# Mutating a minibinder against a T9SS sorting domain

The binder covered a patch of strands and adjoining loops on a T9SS type A sorting domain-containing protein from Bacteroides cellulosilyticus. In this patch, hydrophobic and aromatic side chains lay among lysines, an arginine and several acidic residues.

Target sequence: MYRSIDINKEGNIKIKYELKQNNDISLLLYDLEGRQLFAKSAVSQLSGHYHETIQIEKQSRGKYLLIIIVGDKKYVEKIVKF

Starting minibinder, 79 residues: MKKIKAGDLSLEPDPEEDQVIIWKTEKNGNKVPIYLFDKEDLEDKEMRKKLEKVVKIFEKNKGSKDTKKILKEIKKVLQ

All structures and outcomes here were computed by a prediction model, not measured in an assay.

In the starting model, binder I21, W23, V32, P33 and L36 lay against a surface that included target Y30, L65, I67 and V76. Salt bridges joined binder D14 to target K73, binder E17 to target R3, and binder D38 and D41 to target K78. Each variant was made from the best design so far, the incumbent, and compared with it. All mutations were in the binder.

## P33N/D41Q

P33N/D41Q came out far behind in the prediction, with no reliable binding pose. P33, in the binder's fourth strand, had nestled against target Y30, L65 and I67, while D41, in the first helix, had paired with target K78. The amides removed both a nonpolar ring and a negative charge, and either loss could have mattered.

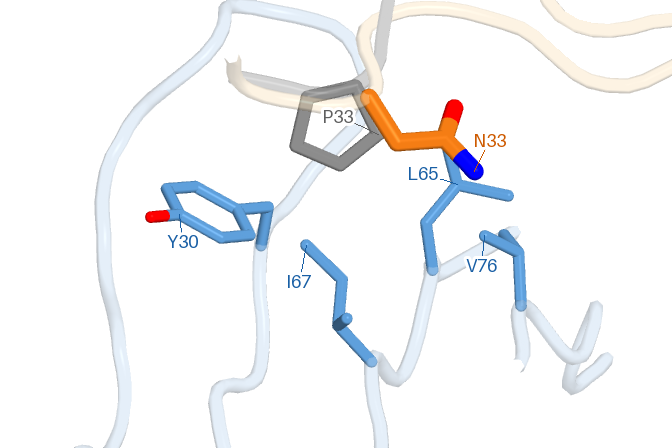
P33N overlaid on the incumbent's pose near target Y30, L65, I67 and V76, with the old side chain gray, the new one orange and target residues blue. Only one of the repeated predictions is pictured each time, with dashes for its possible hydrogen bonds; the text counts only contacts that most of the models share.

## Y35H

Y35H left predicted binding essentially unchanged, and the incumbent stayed. Tyrosine at this fourth-strand position only grazed target L65, as did histidine, so the smaller ring apparently had little to lose.

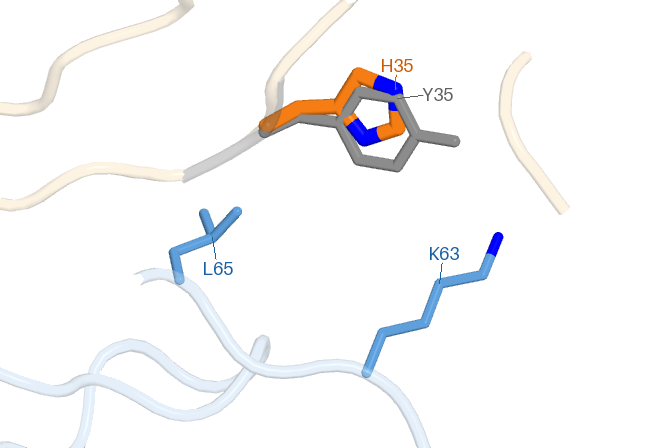
Y35H beside target K63 and L65.

## P33V

P33V was predicted to impair binding severely, and the complex could no longer be placed with confidence. Valine is also small and nonpolar, so hydrophobicity alone seemed insufficient against target Y30, L65 and I67. Proline's ring shape, or its restraint on the backbone, was probably needed.

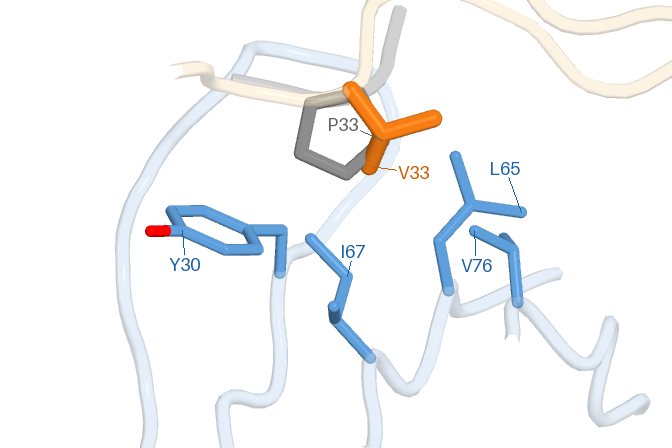
P33V with target Y30, L65, I67 and V76.

## K31R/I34K/Y35L/D41A

K31R/I34K/Y35L/D41A fell far behind in the prediction and gave no dependable pose. The mutated fourth-strand residues had made only glancing contacts, K31 with target Y30, I34 with target L32 and L65, and Y35 with target L65. A lysine beside those leucines could have been costly, as could losing the bridge from D41 to target K78.

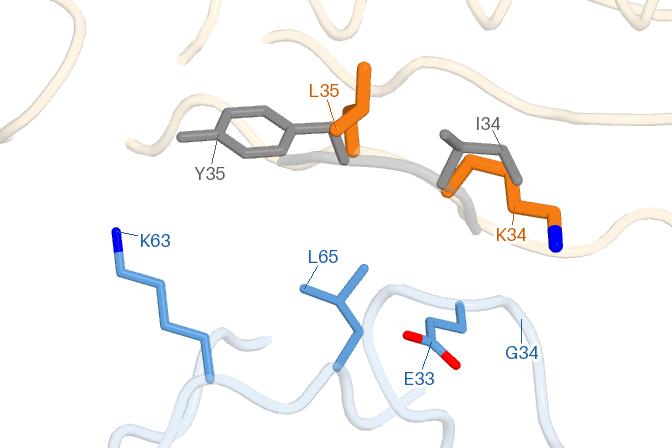
I34K and Y35L overlaid on the incumbent's pose near target E33, G34, K63 and L65.

## V32F/P33R

With V32F/P33R, predicted binding was greatly impaired and the pose became uncertain. Both original residues had rested on target Y30, and both replacements were bulkier. Given the P33V result, losing the proline was a sufficient explanation, leaving the phenylalanine's effect unknown.

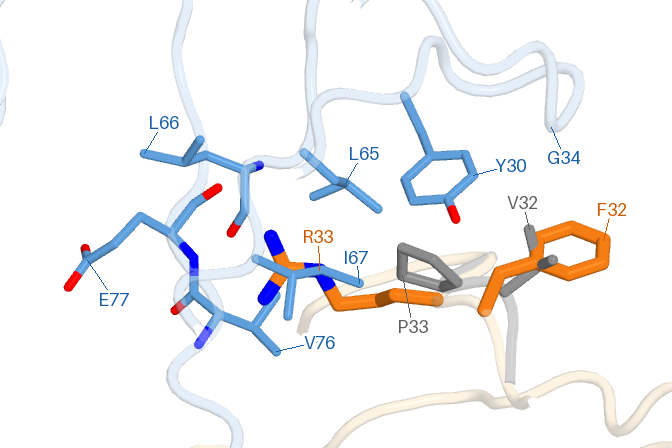
V32F and P33R overlaid on the incumbent's pose, with target Y30, G34, L65 and I67 among the residues drawn.

## D38F

D38F alone put the design far behind in the prediction, without a trustworthy pose. The aspartate, in a binder loop, had formed a salt bridge with target K78. A large hydrophobic ring presumably made a poor neighbor for that charge and may also have crowded the loop.

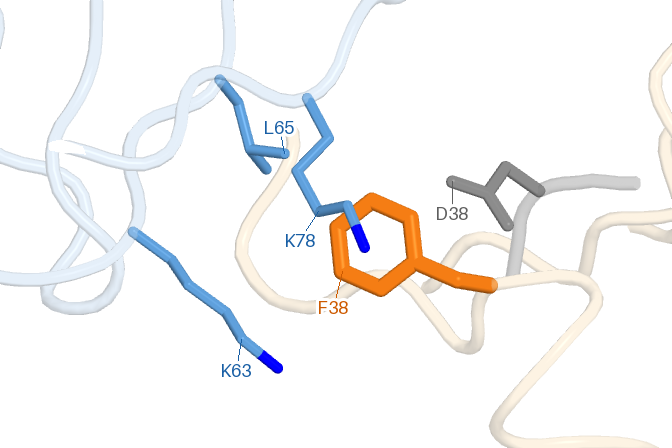
D38F near target K63, L65 and K78.

## D14Q/K75V

D14Q/K75V was predicted to impair binding sharply. D14, in the binder's second strand, had bridged to target K73, and K75, in the third helix, had brushed target L32. Neither replacement kept a steady contact. The lost charge pair was the likelier cause, although neither mutation was tested alone.

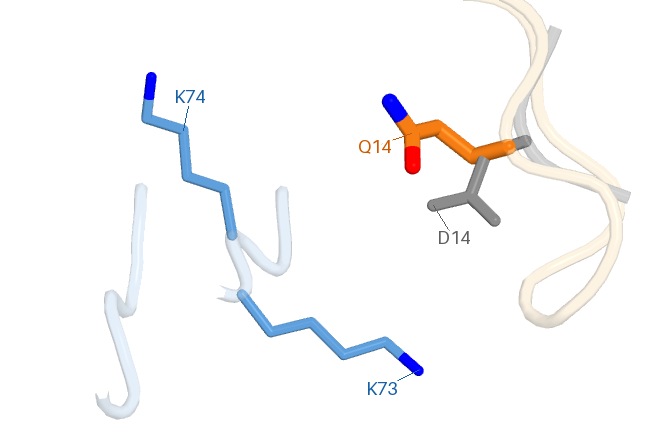
D14Q near target K73 and K74.

## E16W/V32L/D38N/K75R

E16W/V32L/D38N/K75R came out about level in the prediction and was not kept. Binder R75 hydrogen-bonded to the backbone of target L32 and lay against target E33, while the leucine at binder position 32 still covered target Y30. Elsewhere, the backbone of binder K31 bonded to target K74, and binder Y35 engaged target L32 and K63.

Against these gains, binder N38 gave up the salt bridge to target K78, W16 lost a faint contact with target K73, and W23 left target I67. The changes may have cancelled. At least in this combination, position 38 tolerated a small neutral amide.

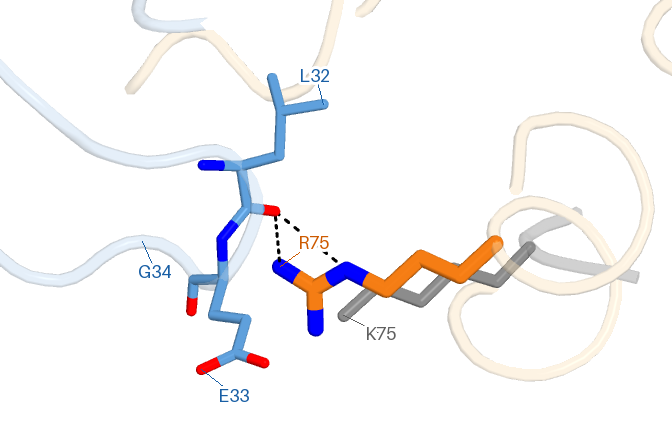
K75R beside target L32, E33 and G34.

## E16D/E17M/Q19A/Y35H

The prediction placed E16D/E17M/Q19A/Y35H far behind, with no convincing pose. Binder E17, in a loop, had paired with target R3 and lain on target Y75, and Q19, in the third strand, had hydrogen-bonded to the backbone of target V76. Methionine and alanine could supply neither polar interaction. These losses were the main suspects, since E16 had hardly reached target K73 and Y35H alone had been neutral.

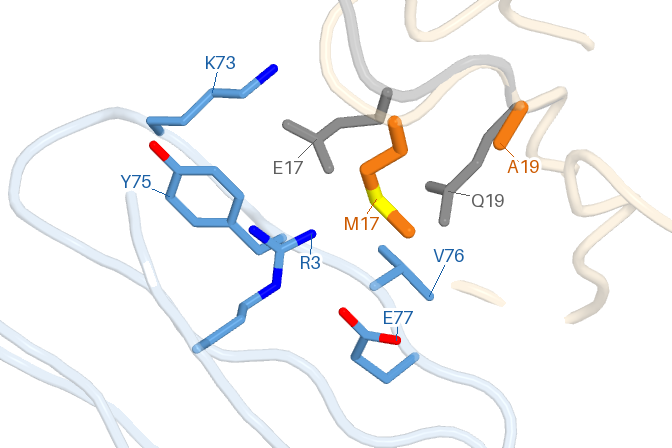
E17M and Q19A overlaid on the incumbent's pose near target R3, K73, Y75, V76 and E77.

## W23L/V32Y/P33S/D38A

W23L/V32Y/P33S/D38A was predicted to impair binding heavily, and no pose was well supported. Binder W23, in the third strand, had spanned target I67, K74 and V76, an area leucine would struggle to cover. The variant also enlarged the residue against target Y30, removed the proline and gave up a bridge to target K78, so no single cause could be assigned.

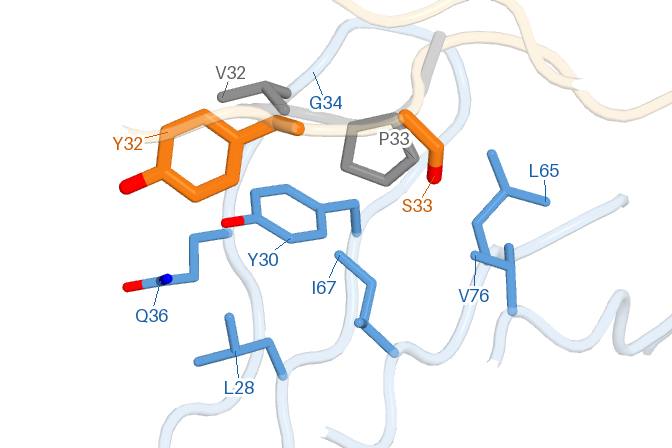
V32Y and P33S overlaid on the incumbent's pose, with target Y30, L65, I67 and V76 among the residues drawn.

## V32Q/D41Y

V32Q/D41Y came out behind in the prediction. Binder Q32 still lay on target Y30 and now reached target G34, hydrogen-bonding to its backbone, and binder E16 gained a bridge to target K73. However, Y41 made no lasting contact where aspartate had paired with target K78, and binder W23 slipped off target I67. The losses apparently outweighed the gains.

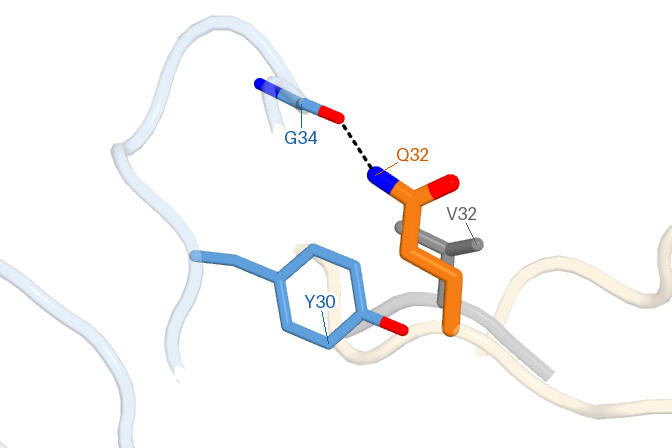
V32Q beside target Y30 and G34.

## E17D/Q19E

Predicted binding suffered greatly with E17D/Q19E. The shorter binder D17 kept the bridge to target R3 but no longer lay on target Y75. Binder E19 lost the hydrogen bond to target V76 and brought a negative charge close to target E77. Repulsion and reduced packing plausibly both contributed, despite a new bridge from binder E16 to target K73.

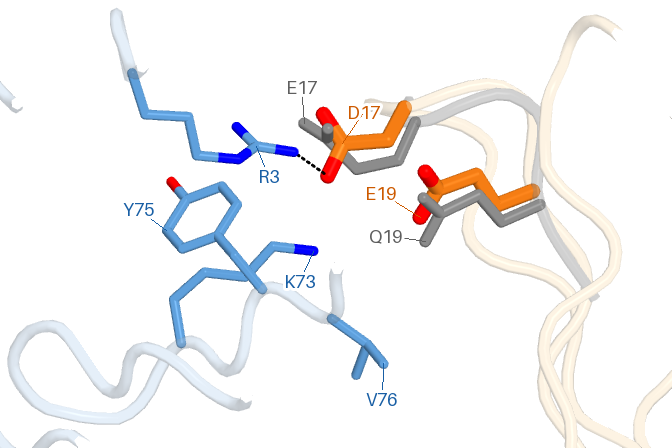
E17D and Q19E near target R3, K73, Y75 and V76.

## Y35W

Y35W was predicted to improve binding and became the incumbent. Where tyrosine had only skimmed target L65, tryptophan settled against target L32. Its larger ring probably buried nonpolar surface on that loop which histidine, and tyrosine in the starting design, had left uncovered.

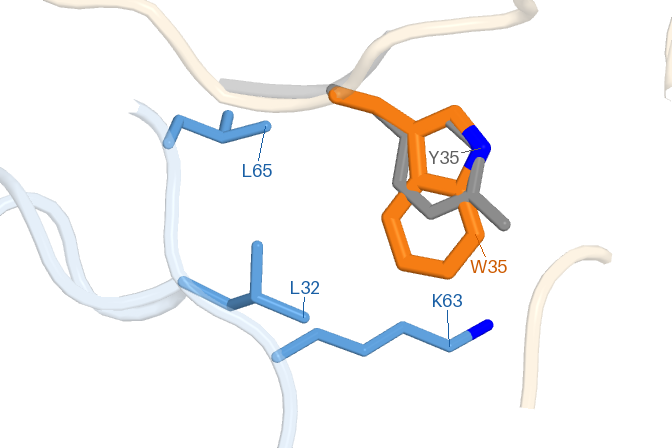
Y35W with target L32, K63 and L65.

## Q19N/K75R

Q19N/K75R came out ahead in the prediction, and both mutations were carried forward. Binder K75 had only skirted target L32 and E33, whereas arginine, with its longer reach, again hydrogen-bonded to the L32 backbone. Binder N19 lost the hydrogen bond to target V76, which was therefore dispensable here. The arginine was the more evident source of the gain, but was never tested alone.

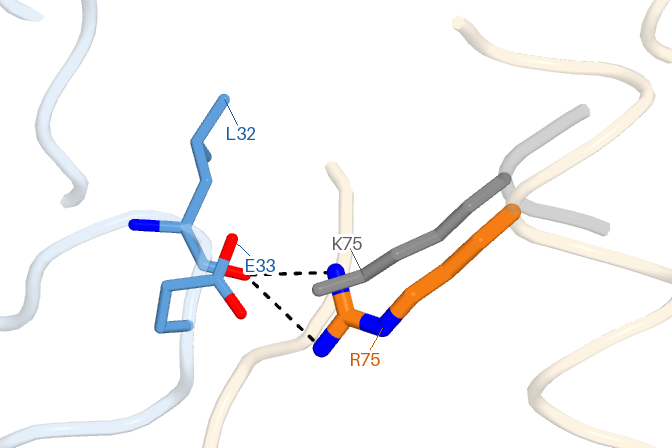
K75R near target L32 and E33.

## D18M/L51F

D18M/L51F made no appreciable difference to predicted binding and was set aside. Neither position 18, in the binder's third strand, nor position 51, in its second helix, held a steady contact with the target before or after.

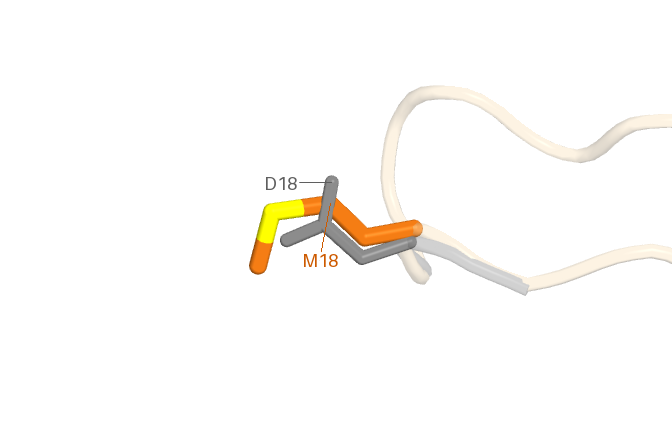
D18M, with no target residue close enough to be drawn.

## W23Y/V32E

W23Y/V32E dropped far behind in the prediction, and its pose was unreliable. Tyrosine offered a smaller ring than tryptophan to target I67, K74 and V76. Glutamate put a charge where valine had sat against target Y30 and G34. Either could have disrupted the nonpolar center of the interface.

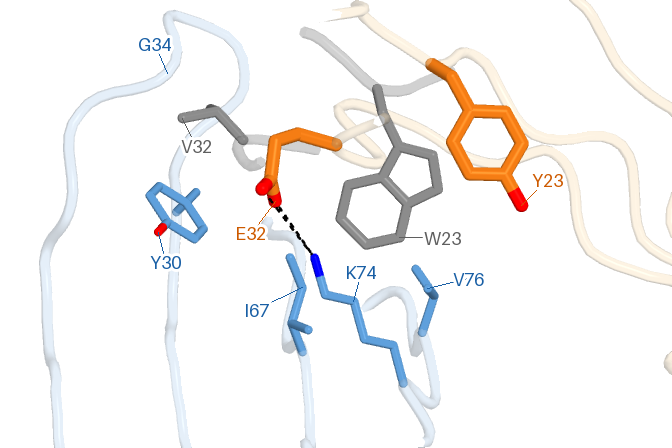
W23Y and V32E with target Y30, G34, I67, K74 and V76.

## D8N/I21T/N30E/K31V

D8N/I21T/N30E/K31V was predicted to improve binding and replaced the incumbent. Binder T21, branched like isoleucine, still rested on target V76, and loop position 8 remained out of contact. Binder E30 newly brushed target Q36, while position 31 stayed near target Y30 and traded a light touch on target I67 for one on K74. Binder V32 lost target G34, and binder E17 came near the like-charged target E77. These contacts did not explain the gain.

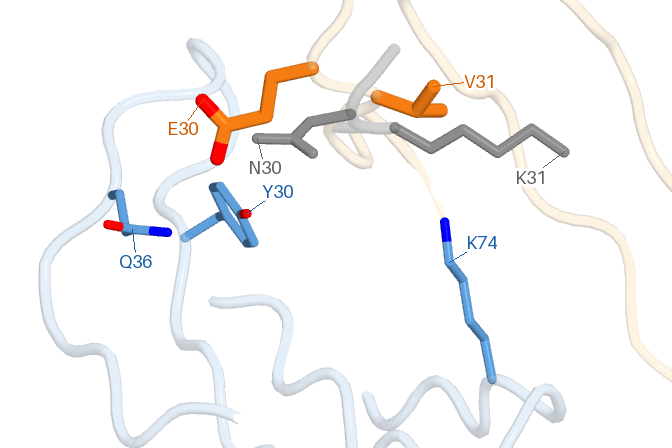
N30E and K31V near target Y30, Q36 and K74.

## K5I/K27P

For K5I/K27P the prediction was about even, so the incumbent stood. Position 5, in the binder's first strand, and position 27, in a loop, had no steady target contact with either the old or the new side chains.

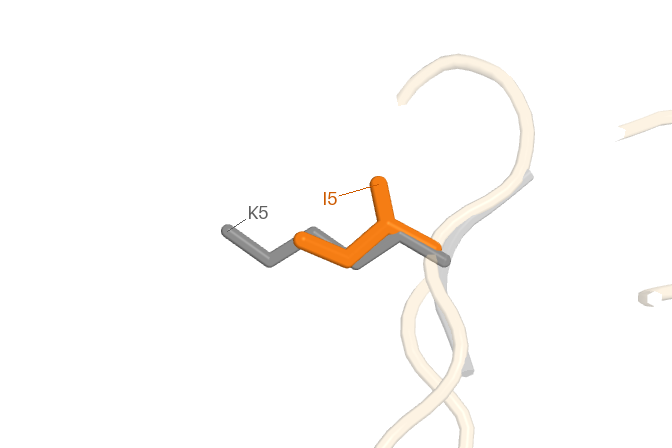
K5I, with no target residue close enough to be drawn.

## The resulting design

The best design carried D8N/Q19N/I21T/N30E/K31V/Y35W/K75R. It came out far ahead of the start in the prediction, with a confidently modelled interface.

Final sequence: MKKIKAGNLSLEPDPEEDNVTIWKTEKNGEVVPIWLFDKEDLEDKEMRKKLEKVVKIFEKNKGSKDTKKILKEIRKVLQ

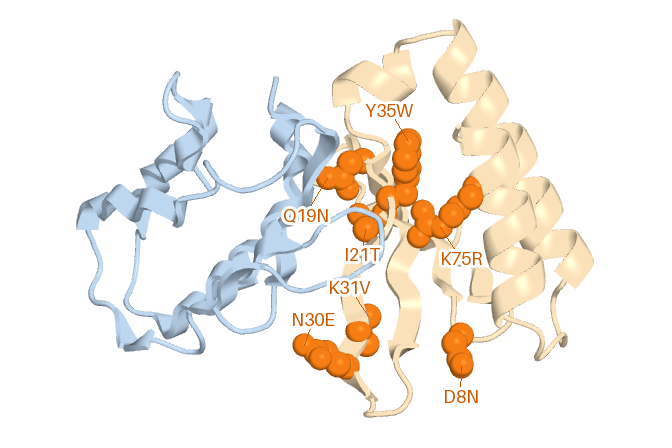
The whole final complex, with the target pale blue, the binder pale orange and side chains that differ from the start as orange spheres.

## What this target wants from a binder

The predictions favored a closely fitted nonpolar center: binder P33 against target Y30, L65 and I67, W23 across target I67, K74 and V76, and a modest aliphatic residue at binder position 32. Binder L36, never mutated, lay along target V76, E77 and K78, and threonine sufficed at position 21. The target's L32 loop offered further contact, best taken by tryptophan at binder position 35 and probably by arginine at 75.

Around that center, the predictions favored acidic partners for the target's basic residues: binder D14 and E16 for K73, E17 for R3, and D38 and D41 for K78. Most of this evidence came from combined mutations, and asparagine at 38 was tolerated in one variant.

The clearest things to avoid, by prediction, were replacing binder P33 and putting phenylalanine at position 38. Shrinking binder W23, placing a charge or an aromatic ring at position 32, removing the charge of D41, and adding an acid at position 19 beside target E77 were also suspect, though none was tested alone.